Side-chain replacements in a minibinder against the Bll8277 protein

The target was the Bll8277 protein from Pseudomonadota, or possibly one domain of it.

Target sequence: MPYIDATGVKLYFEEAGEGHPIIFLHEFGSDSRGWKTQVRYFSRAYRCITFNARGYAPSDVPDDPTLYGWELAVNDIAAVMRGLAVEHAHLVGLSMCGYAALQFGLRYPKRASAIVAAGVGSGSAPSQQDAWSRETSILARAFIERGMDAMARRMAHGQTRIQLKYKDTRSWEEFQERLRHHSPLGMSNTMARCQGVRPPLHDLADQFSTMRTPVLLALGDEDAPCLETNLMLKAVLPNAGLWICPNTGHTINLEEPTAFNAQLDSFLAAVERGSWRRGHPEIEAESDLKLEMTCDTRTKAVARYCNTPGASQ

Starting binder sequence: SELERLQQEAADLKAELKRVRNESRAVTQADKRSTKVTDEEIEEVLDAFEKITNAILAKADATLAKIKALQ

Modelled complex:
Amino acid sequence: MPYIDATGVKLYFEEAGEGHPIIFLHEFGSDSRGWKTQVRYFSRAYRCITFNARGYAPSDVPDDPTLYGWELAVNDIAAVMRGLAVEHAHLVGLSMCGYAALQFGLRYPKRASAIVAAGVGSGSAPSQQDAWSRETSILARAFIERGMDAMARRMAHGQTRIQLKYKDTRSWEEFQERLRHHSPLGMSNTMARCQGVRPPLHDLADQFSTMRTPVLLALGDEDAPCLETNLMLKAVLPNAGLWICPNTGHTINLEEPTAFNAQLDSFLAAVERGSWRRGHPEIEAESDLKLEMTCDTRTKAVARYCNTPGASQ
Amino acid sequence: SELERLQQEAADLKAELKRVRNESRAVTQADKRSTKVTDEEIEEVLDAFEKITNAILAKADATLAKIKALQ
């Protein structure tokens, strides 16, 4: 079975297709198989790479909790890229690993050619942070105390997955079956150390304001806990677009695979041809001019000429 | 028709499920922020909402099976 060495673990990976690399980063409780529909579509034109996070067999499932962490999850992306001789890649992350993709863009801005962050934001809004910390602590214990049969059933029927049941029952059953067979220790440590202690995205707003990486933010309109955070990210990221999919919950790529693939395809094509531009120069300049409206008109005209919004492209 | 009645029943159950999930979210978020509610009490509320949700889902599954049998 193909593996990549990362910090303290071996990571299982799969590849399909040829071309510019896309790395798909699975959500909590899933694995590389959760990207099947995307890999089938994108491998016709791209080198599609999936891997199982640490704690997700056949990747190593360490017993030591210090071998889990959101920083380790970010650096695992770099380890996969290094092991596969990939210098630049498009990153497509769902939920937990949409968060990791955004952090990767901050830490390795020259290694991510584009980022799709789908279903990100759980626990990040200031009003959610205390409840999130407690929720992740409760869930981490529950995987150990209740076991995987009970927890996979609970999560499959929960708010993040239940819409999938009625859109694609087979995919919903496959999610429950995948989670049921994952390690309770791996799930517990991931919940506690990747989900529970990660910096809220709202706390990273200043850092995101300088991240020039093209970003597509994808959100289901039924994923209400994440809405505020996606609006914040859209406002602060210089090169981001926001797509909200109607009648869709948390697992956008499974619930609406055709729409998700089309949006990614459009986004990646625009990035690759150099036409992905957010923050229209006239809008940005107009905002600046409003702030200076009470100043000398001639001075503002000179400042506008010297600060022409289109200077960067 | 019987098909139209069953389709309406399925839609009503989906709406009820959404309402119950929203209520569950609101109640448990308040409890998770409280210093006076224990983790065990939060889990009891989650278990209670899970039972309600499972009952709604069982009715929805039965209704959808009847719709499938007519088609």
């Amino acid at each position: 079975m193909p593996y990549i060495d990362a910090t303290g673990v071996k990571l299982y990976f799969e590849e399909a297709g040829e071309g510019h690399p896309i790395i798909f980063l699975h959500e909590f409780g899933s694995d590389s198989r959760g990207w099947k529909t995307q890999v089938r579509y994108f491998s016709r034109a791209y080198r599609c790479i999936t891997f199982n996070a640490r704690g997700y067999a056949p990747s190593d499932v360490p017993d030591d909790p210090t071998l889990y962490g959101w920083e380790l999850a970010v650096n695992d992306i770099a380890a996969v890229m290094r092991g596969l001789a990939v210098e630049h890649a498009h990153l497509v992350g769902l939920s937990m690993c949409g968060y990791a993709a955004l952090q990767f863009g901050l830490r390795y801005p020259k290694r991510a050619s584009a980022i799709v962050a789908a279903g990100v934001g759980s626990g990040s809004a200031p009003s959610q942070q205390d409840a999130w910390s407690r929720e992740t602590s409760i869930l981490a214990r529950a995987f150990i105390e209740r076991g995987m049969d009970a927890m996979a059933r609970r999560m499959a029927h929960g708010q993040t997955r239940i819409q999938l049941k009625y859109k694609d029952t087979r995919s919903w059953e496959e999610f429950q079956e995948r989670l049921r067979h994952h390690s309770p220790l791996g799930m517990s440590n991931t919940m506690a150390r990747c989900q529970g202690v990660r910096p809220p995205l709202h706390d990273l707003a200043d850092q995101f304001s300088t991240m020039r990486t093209p970003v597509l933010l994808a959100l289901g309109d039924e994923d209400a806990p994440c809405l505020e955070t996606n609006l914040m990210l859209k406002a602060v990221l210089p090169n981001a677009g926001l797509w909200i999919c109607p009648n869709t919950g948390h697992t956008i790529n499974l619930e609406e695979p055709t729409a998700f693939n089309a949006q990614l395809d459009s986004f990646l094509a625009a990035v690759e041809r150099g036409s992905w531009r957010r923050g229209h120069p006239e809008i940005e300049a107009e905002s600046d001019l409003k702030l200076e409206m009470t100043c000398d008109t001639r001075t503002k005209a000179v400042a506008r000429y010297c600060n022409t919004p289109g200077a960067s492209q | 028709s019987e098909l139209e009645r069953l389709q309406q029943e399925a839609a009503d159950l989906k709406a009820e499920l959404k309402r119950v999930r929203n209520e569950s979210r609101a109640v448990t978020q308040a409890d998770k922020r409280s210093t006076k509610v224990t983790d065990e009490e939060i889990e009891e509320v989650l278990d209670a909402f899970e039972k309600i949700t499972n009952a709604i889902l069982a009715k929805a599954d039965a209704t959808l099976a009847k719709i499938k049998a007519l088609q």

All structures described here, like all gains, losses and ties, were computed rather than measured.

1. With p.Arg25Lys and p.Asp61Glu assessed together, the binder was predicted to underperform the starting design, which remained the reference, meaning the best design so far. In that reference, binder Arg25 in helix 1 hydrogen-bonded to target Gln159 and lay against target Pro225, while binder Asp61 in helix 2 formed a salt bridge with target Lys165. The variant could not be placed reliably on the target. Both charges were preserved, so side-chain length or shape may have mattered, but neither replacement could be blamed alone.

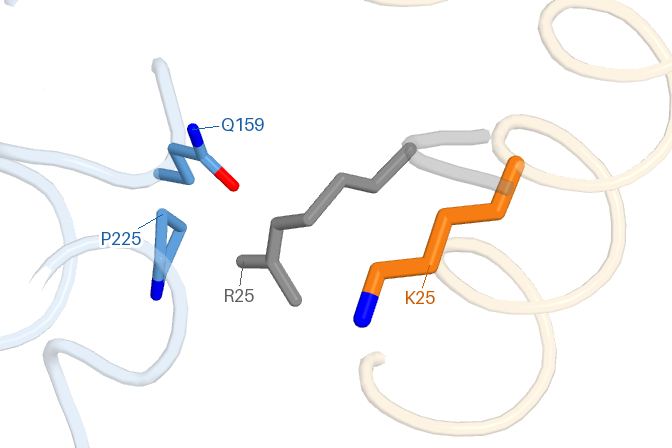
The p.Arg25Lys replacement overlaid on the reference pose, with the old side chain gray, the new one orange, and target Gln159 and Pro225 blue. Only one of the repeated predictions is pictured each time, with dashes for its possible hydrogen bonds; the text goes by what most predictions agree on, which may be fewer bonds.

2. For p.Arg21Phe, the computed call was far better. Binder Arg21 in helix 1 had rested against target Gln159 and Ile162, and the phenylalanine kept both contacts while reaching target Gly158. An uncharged ring probably suited the isoleucine and the exposed backbone at the glycine better than a flexible, charged chain did. Elsewhere, binder Asp61 gained a hydrogen bond to target Tyr166, and binder Arg25 lost its packing against target Gln159. This design became the reference.

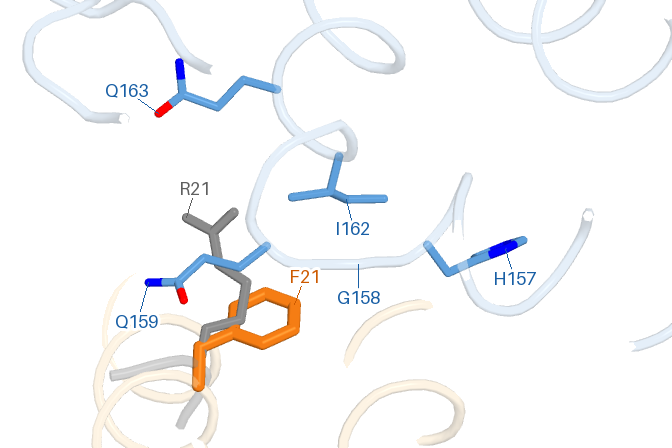
The p.Arg21Phe replacement beside target His157, Gly158, Gln159, Ile162 and Gln163.

3. Carrying p.Asp31Tyr, the modelled complex appeared more stable than the reference. Binder position 31, late in helix 1, made a backbone hydrogen bond to target Arg134 with either residue, so the contacts did not explain the gain. Aspartate is generally a poor helix former, and the benefit may have arisen within the binder itself. The replacement was carried forward alongside p.Arg21Phe.

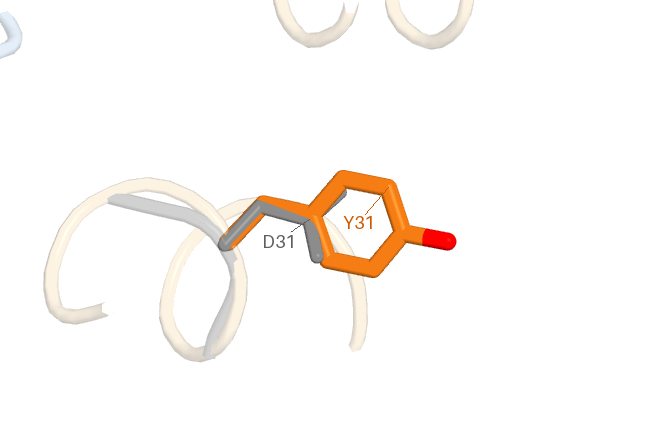
The p.Asp31Tyr replacement, with no target residue near enough to be drawn.

4. Between the reference and the p.Asp39Ile variant, the better predicted binder was the reference, by a wide margin. Binder Asp39 in helix 2 formed salt bridges with target Arg134 and Arg141 and touched target Ile138. With isoleucine there, no dependable binding arrangement emerged. A hydrophobic side chain might suit the target isoleucine, but it presumably could not make up for the lost pairing with the arginines.

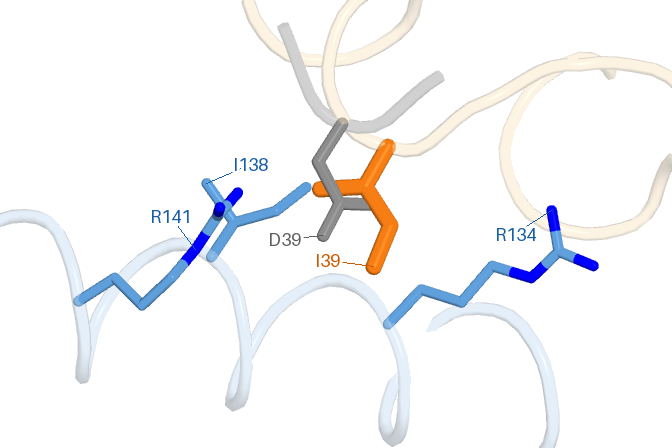
The p.Asp39Ile replacement among target Arg134, Ile138 and Arg141.

5. The binder with p.Asp47Asn and p.Asp61Asn was a far weaker predicted hit than the reference. Along helix 2, binder Asp47 had paired with target Arg146 and Arg154, and binder Asp61 had paired with target Lys165 while hydrogen-bonding to target Tyr166. The variant's position on the target was uncertain. Asparagine resembles aspartate in size but is neutral, which pointed to lost charge as the cause without showing how much each site contributed.

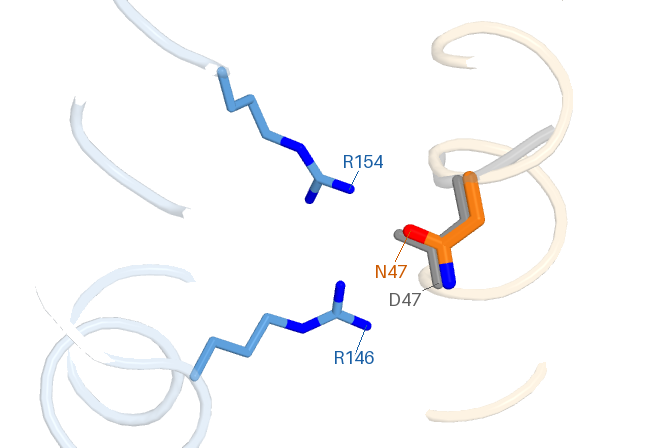
The p.Asp47Asn replacement overlaid on the reference pose, near target Arg146 and Arg154.

6. When p.Asp39Tyr was assessed, the binder was predicted to underperform the reference severely. The tyrosine lay against target Arg134, Ser137, Ile138 and Arg141, but the aspartate's salt bridges were gone. Among other shifts, binder Glu43 lost its salt bridge to target Arg146. Together with the isoleucine result, this suggested that binder position 39 needed a negative charge more than added contact surface.

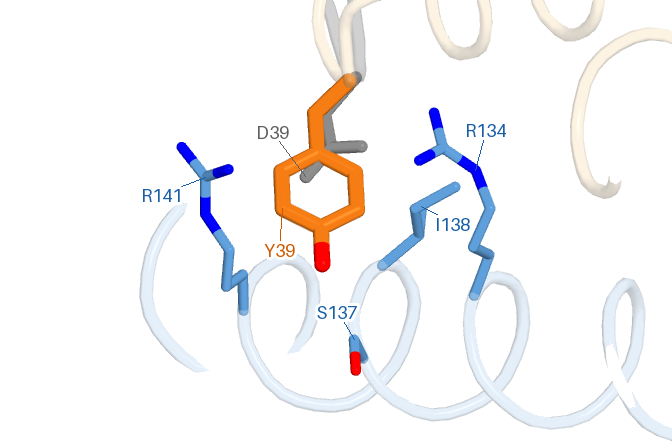
The p.Asp39Tyr replacement with target Arg134, Ser137, Ile138 and Arg141.

7. For p.Phe21Ile, the predicted call was worse. The isoleucine still met target Gln159 and Ile162 but, like the original arginine, missed target Gly158. Contacts also shifted elsewhere, with target Ile162 gaining binder Leu17 as a partner and losing binder Leu57. Hydrophobicity alone seemed insufficient at this site, where the reach and flat face of a ring may have mattered. Binder Phe21 stayed.

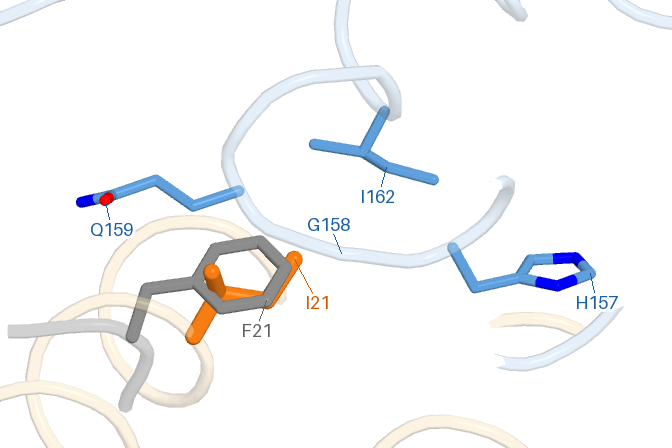
The p.Phe21Ile replacement beside target His157, Gly158, Gln159 and Ile162.

8. Carrying p.Val37Ile, the computed complex appeared about as stable as the reference. Binder position 37, in the loop between the helices, hydrogen-bonded to target Arg134 through its backbone in both designs. Such a bond requires no particular side chain, which probably explained why the extra carbon mattered little. The valine was retained.

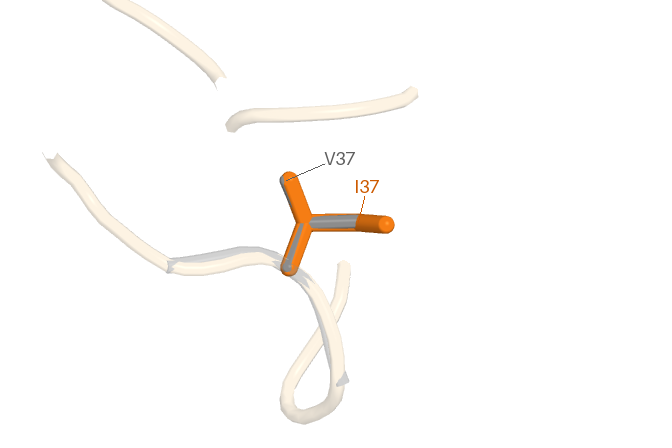
The p.Val37Ile replacement, with no target residue within drawing range.

9. Of the reference and the p.Leu64Phe variant, neither was clearly the better predicted binder. At binder position 64 in helix 2, leucine and phenylalanine both leaned against target Tyr166. The ring found no additional partner, so either hydrophobic side chain appeared adequate. The reference kept its leucine.

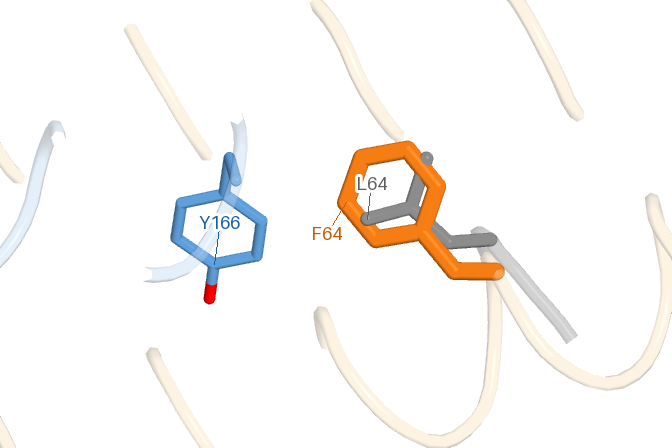
The p.Leu64Phe replacement next to target Tyr166.

10. The binder with p.Asp47Ala was a weaker hit than the reference in the prediction. Alanine gave up the salt bridges to target Arg146 and Arg154 and made no lasting contact of its own. Binder Glu50 also stopped resting against target Arg154. This single replacement supported the inference from the paired asparagines that an acidic side chain was useful here, and binder Asp47 remained.

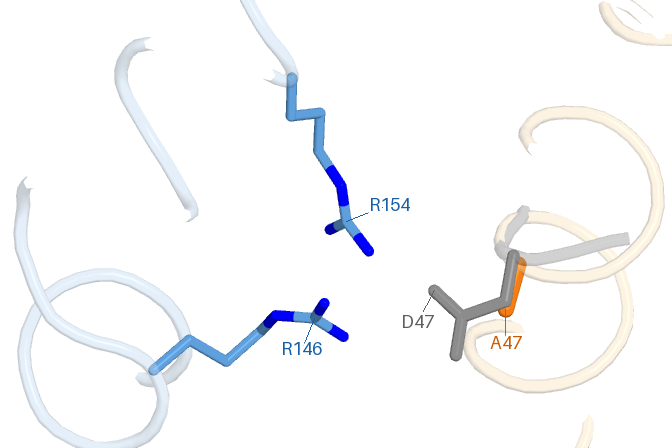
The p.Asp47Ala replacement with target Arg146 and Arg154.

11. On assessment of p.Arg33Lys, the binder was expected to perform much like the reference. At binder position 33, the end of helix 1, both side chains hydrogen-bonded to the backbone of target Ser127. Lysine also contacted target Ala131, without evident benefit. Either long, basic donor seemed to serve, and the arginine was kept.

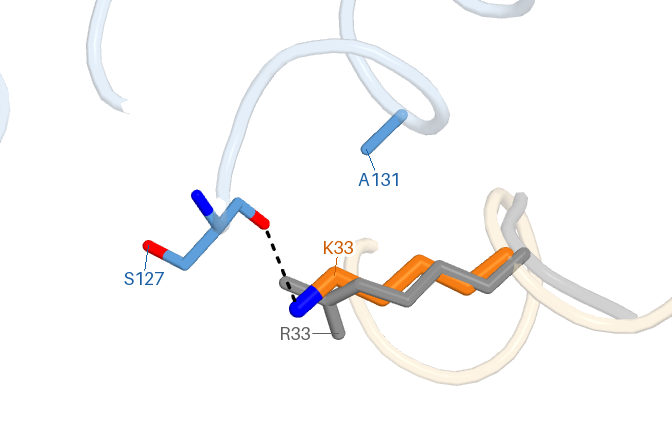
The p.Arg33Lys replacement near target Ser127 and Ala131.

12. For p.Val37Arg, the computed call was no real difference. The backbone hydrogen bond from this loop position to target Arg134 persisted. Elsewhere, binder Glu43 gained a salt bridge to target Arg141, and binder Tyr31 lost its backbone bond to target Arg134. Tolerance of both isoleucine and arginine suggested that binder position 37 worked mainly through its backbone. The reference was unchanged.

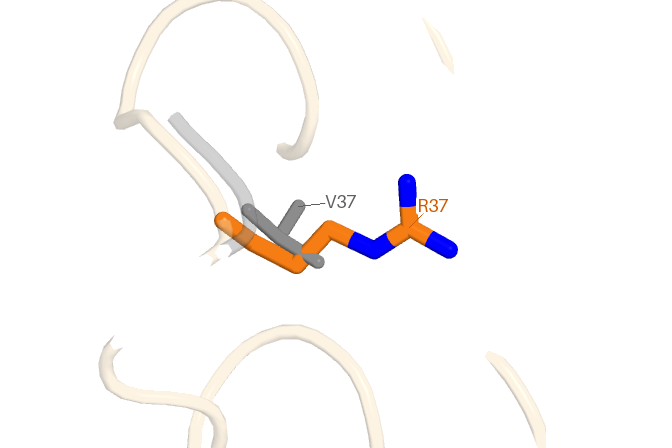
The p.Val37Arg replacement, with no target residue close enough to show.

13. Carrying p.Leu17Phe, the modelled complex appeared far less stable than the reference. Binder Leu17 in helix 1 had no persistent target contact in the reference. The new ring reached target Ile162, but binder Phe21 lost its own contact with that residue. The rings sat one helical turn apart and may have competed for space, so that adding a contact disturbed a more valuable one. The leucine stayed.

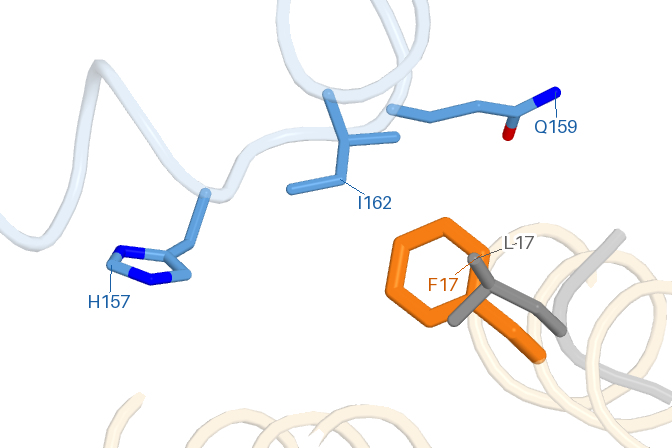
The p.Leu17Phe replacement beside target His157, Gln159 and Ile162.

14. Between the reference and the p.Lys14Arg variant, the prediction favored neither as a binder. Binder Lys14 in helix 1 did not consistently engage the target, and arginine only grazed target Tyr166. With the charge unchanged, such a marginal contact apparently added little, and the replacement was not carried forward.

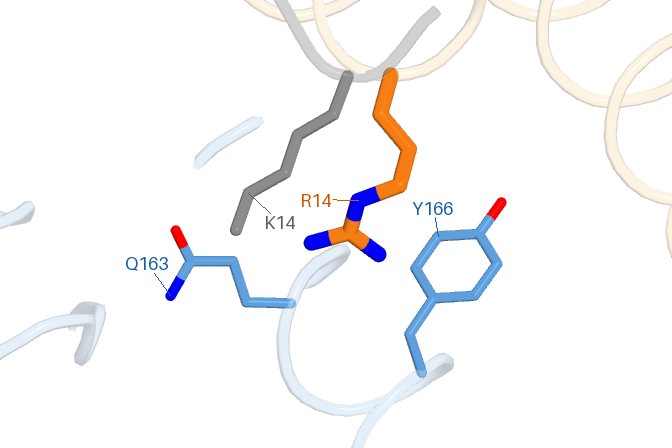
The p.Lys14Arg replacement near target Gln163 and Tyr166.

15. The binder with p.Leu46Ala and p.Leu57Val was a much weaker computed hit than the reference. In helix 2, binder Leu46 had only brushed target Arg154, whereas binder Leu57 had nestled against target His157, Ile162 and Tyr166. No trustworthy placement was obtained for the variant. Shortening both leucines may have removed hydrophobic packing at the interface, within the binder, or both, but their effects could not be separated.

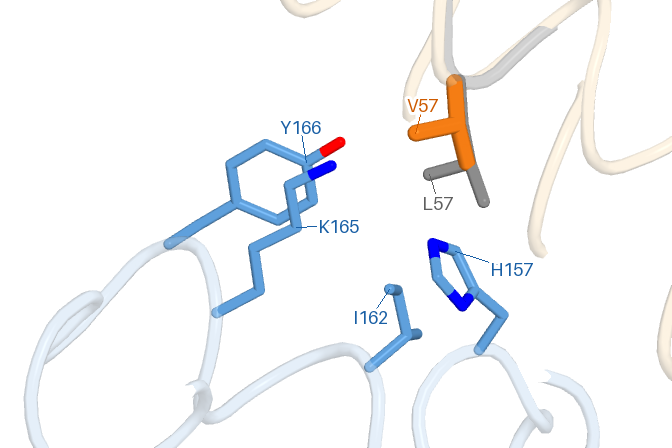
The p.Leu57Val replacement overlaid on the reference pose, with target His157, Ile162, Lys165 and Tyr166.

16. With p.Leu57Ile and p.Ala60Ile assessed together, the binder was predicted to outperform the reference. In helix 2, binder Ile57 kept the leucine's contacts with target His157 and Ile162 but not with target Tyr166. Binder Ile60 settled against that tyrosine, which the alanine had scarcely reached. Binder Lys14, Leu17 and Arg33 also gained contacts with target Tyr166, Ile162 and Ala131, respectively. The pair plausibly covered the hydrophobic patch more fully, although neither replacement could take the credit alone. Both were kept.

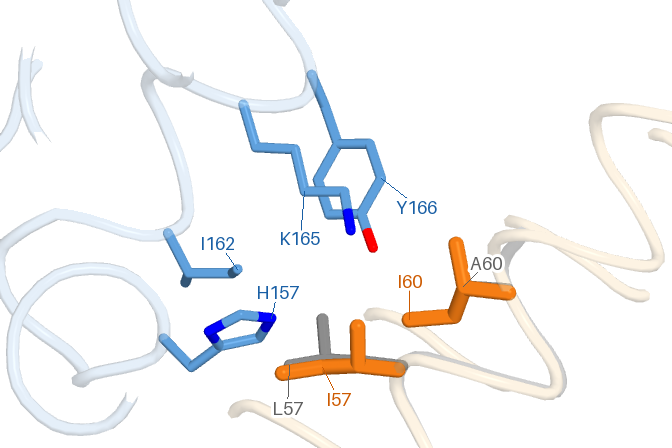
The p.Leu57Ile and p.Ala60Ile replacements with target His157, Ile162, Lys165 and Tyr166.

The best design overall combined p.Arg21Phe, p.Asp31Tyr, p.Leu57Ile and p.Ala60Ile. It was predicted to bind far better than the starting design, and its interface was modelled with confidence.

Final binder sequence: SELERLQQEAADLKAELKRVFNESRAVTQAYKRSTKVTDEEIEEVLDAFEKITNAIIAKIDATLAKIKALQ

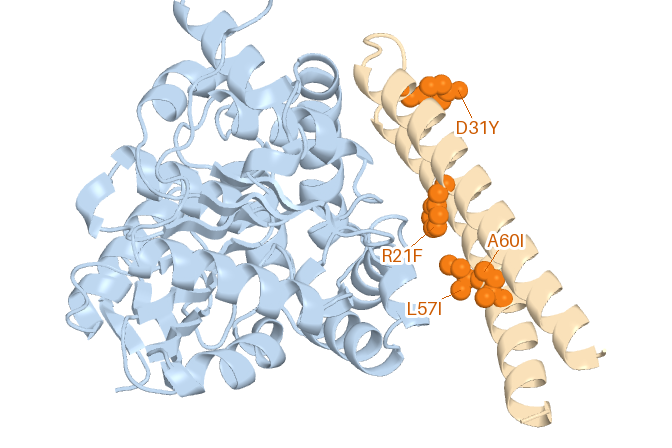
The whole final complex, with the target pale blue, the binder pale orange, and side chains that differ from the start as orange spheres.

Against this target, the predictions favored a binder that matched a largely hydrophobic patch and a basic one. The surface around target Gly158, Ile162 and Tyr166 was best served by phenylalanine at binder position 21 and isoleucines together at 57 and 60, with either leucine or phenylalanine at 64. The target's arginines favored acidic partners, with binder Asp39 facing target Arg134 and Arg141, and binder Asp47 facing target Arg146 and Arg154. Keeping binder Arg25 and Asp61 was also favored, although they were changed only in pairs of replacements. Tyrosine was preferred to aspartate at binder position 31 for unclear reasons, while binder positions 14, 33 and 37 tolerated the alternatives tried.

The predictions argued against removing the negative charge at binder position 39 or 47, placing another phenylalanine at 17 beside binder Phe21, and shortening the binder's leucines at 46 and 57 together.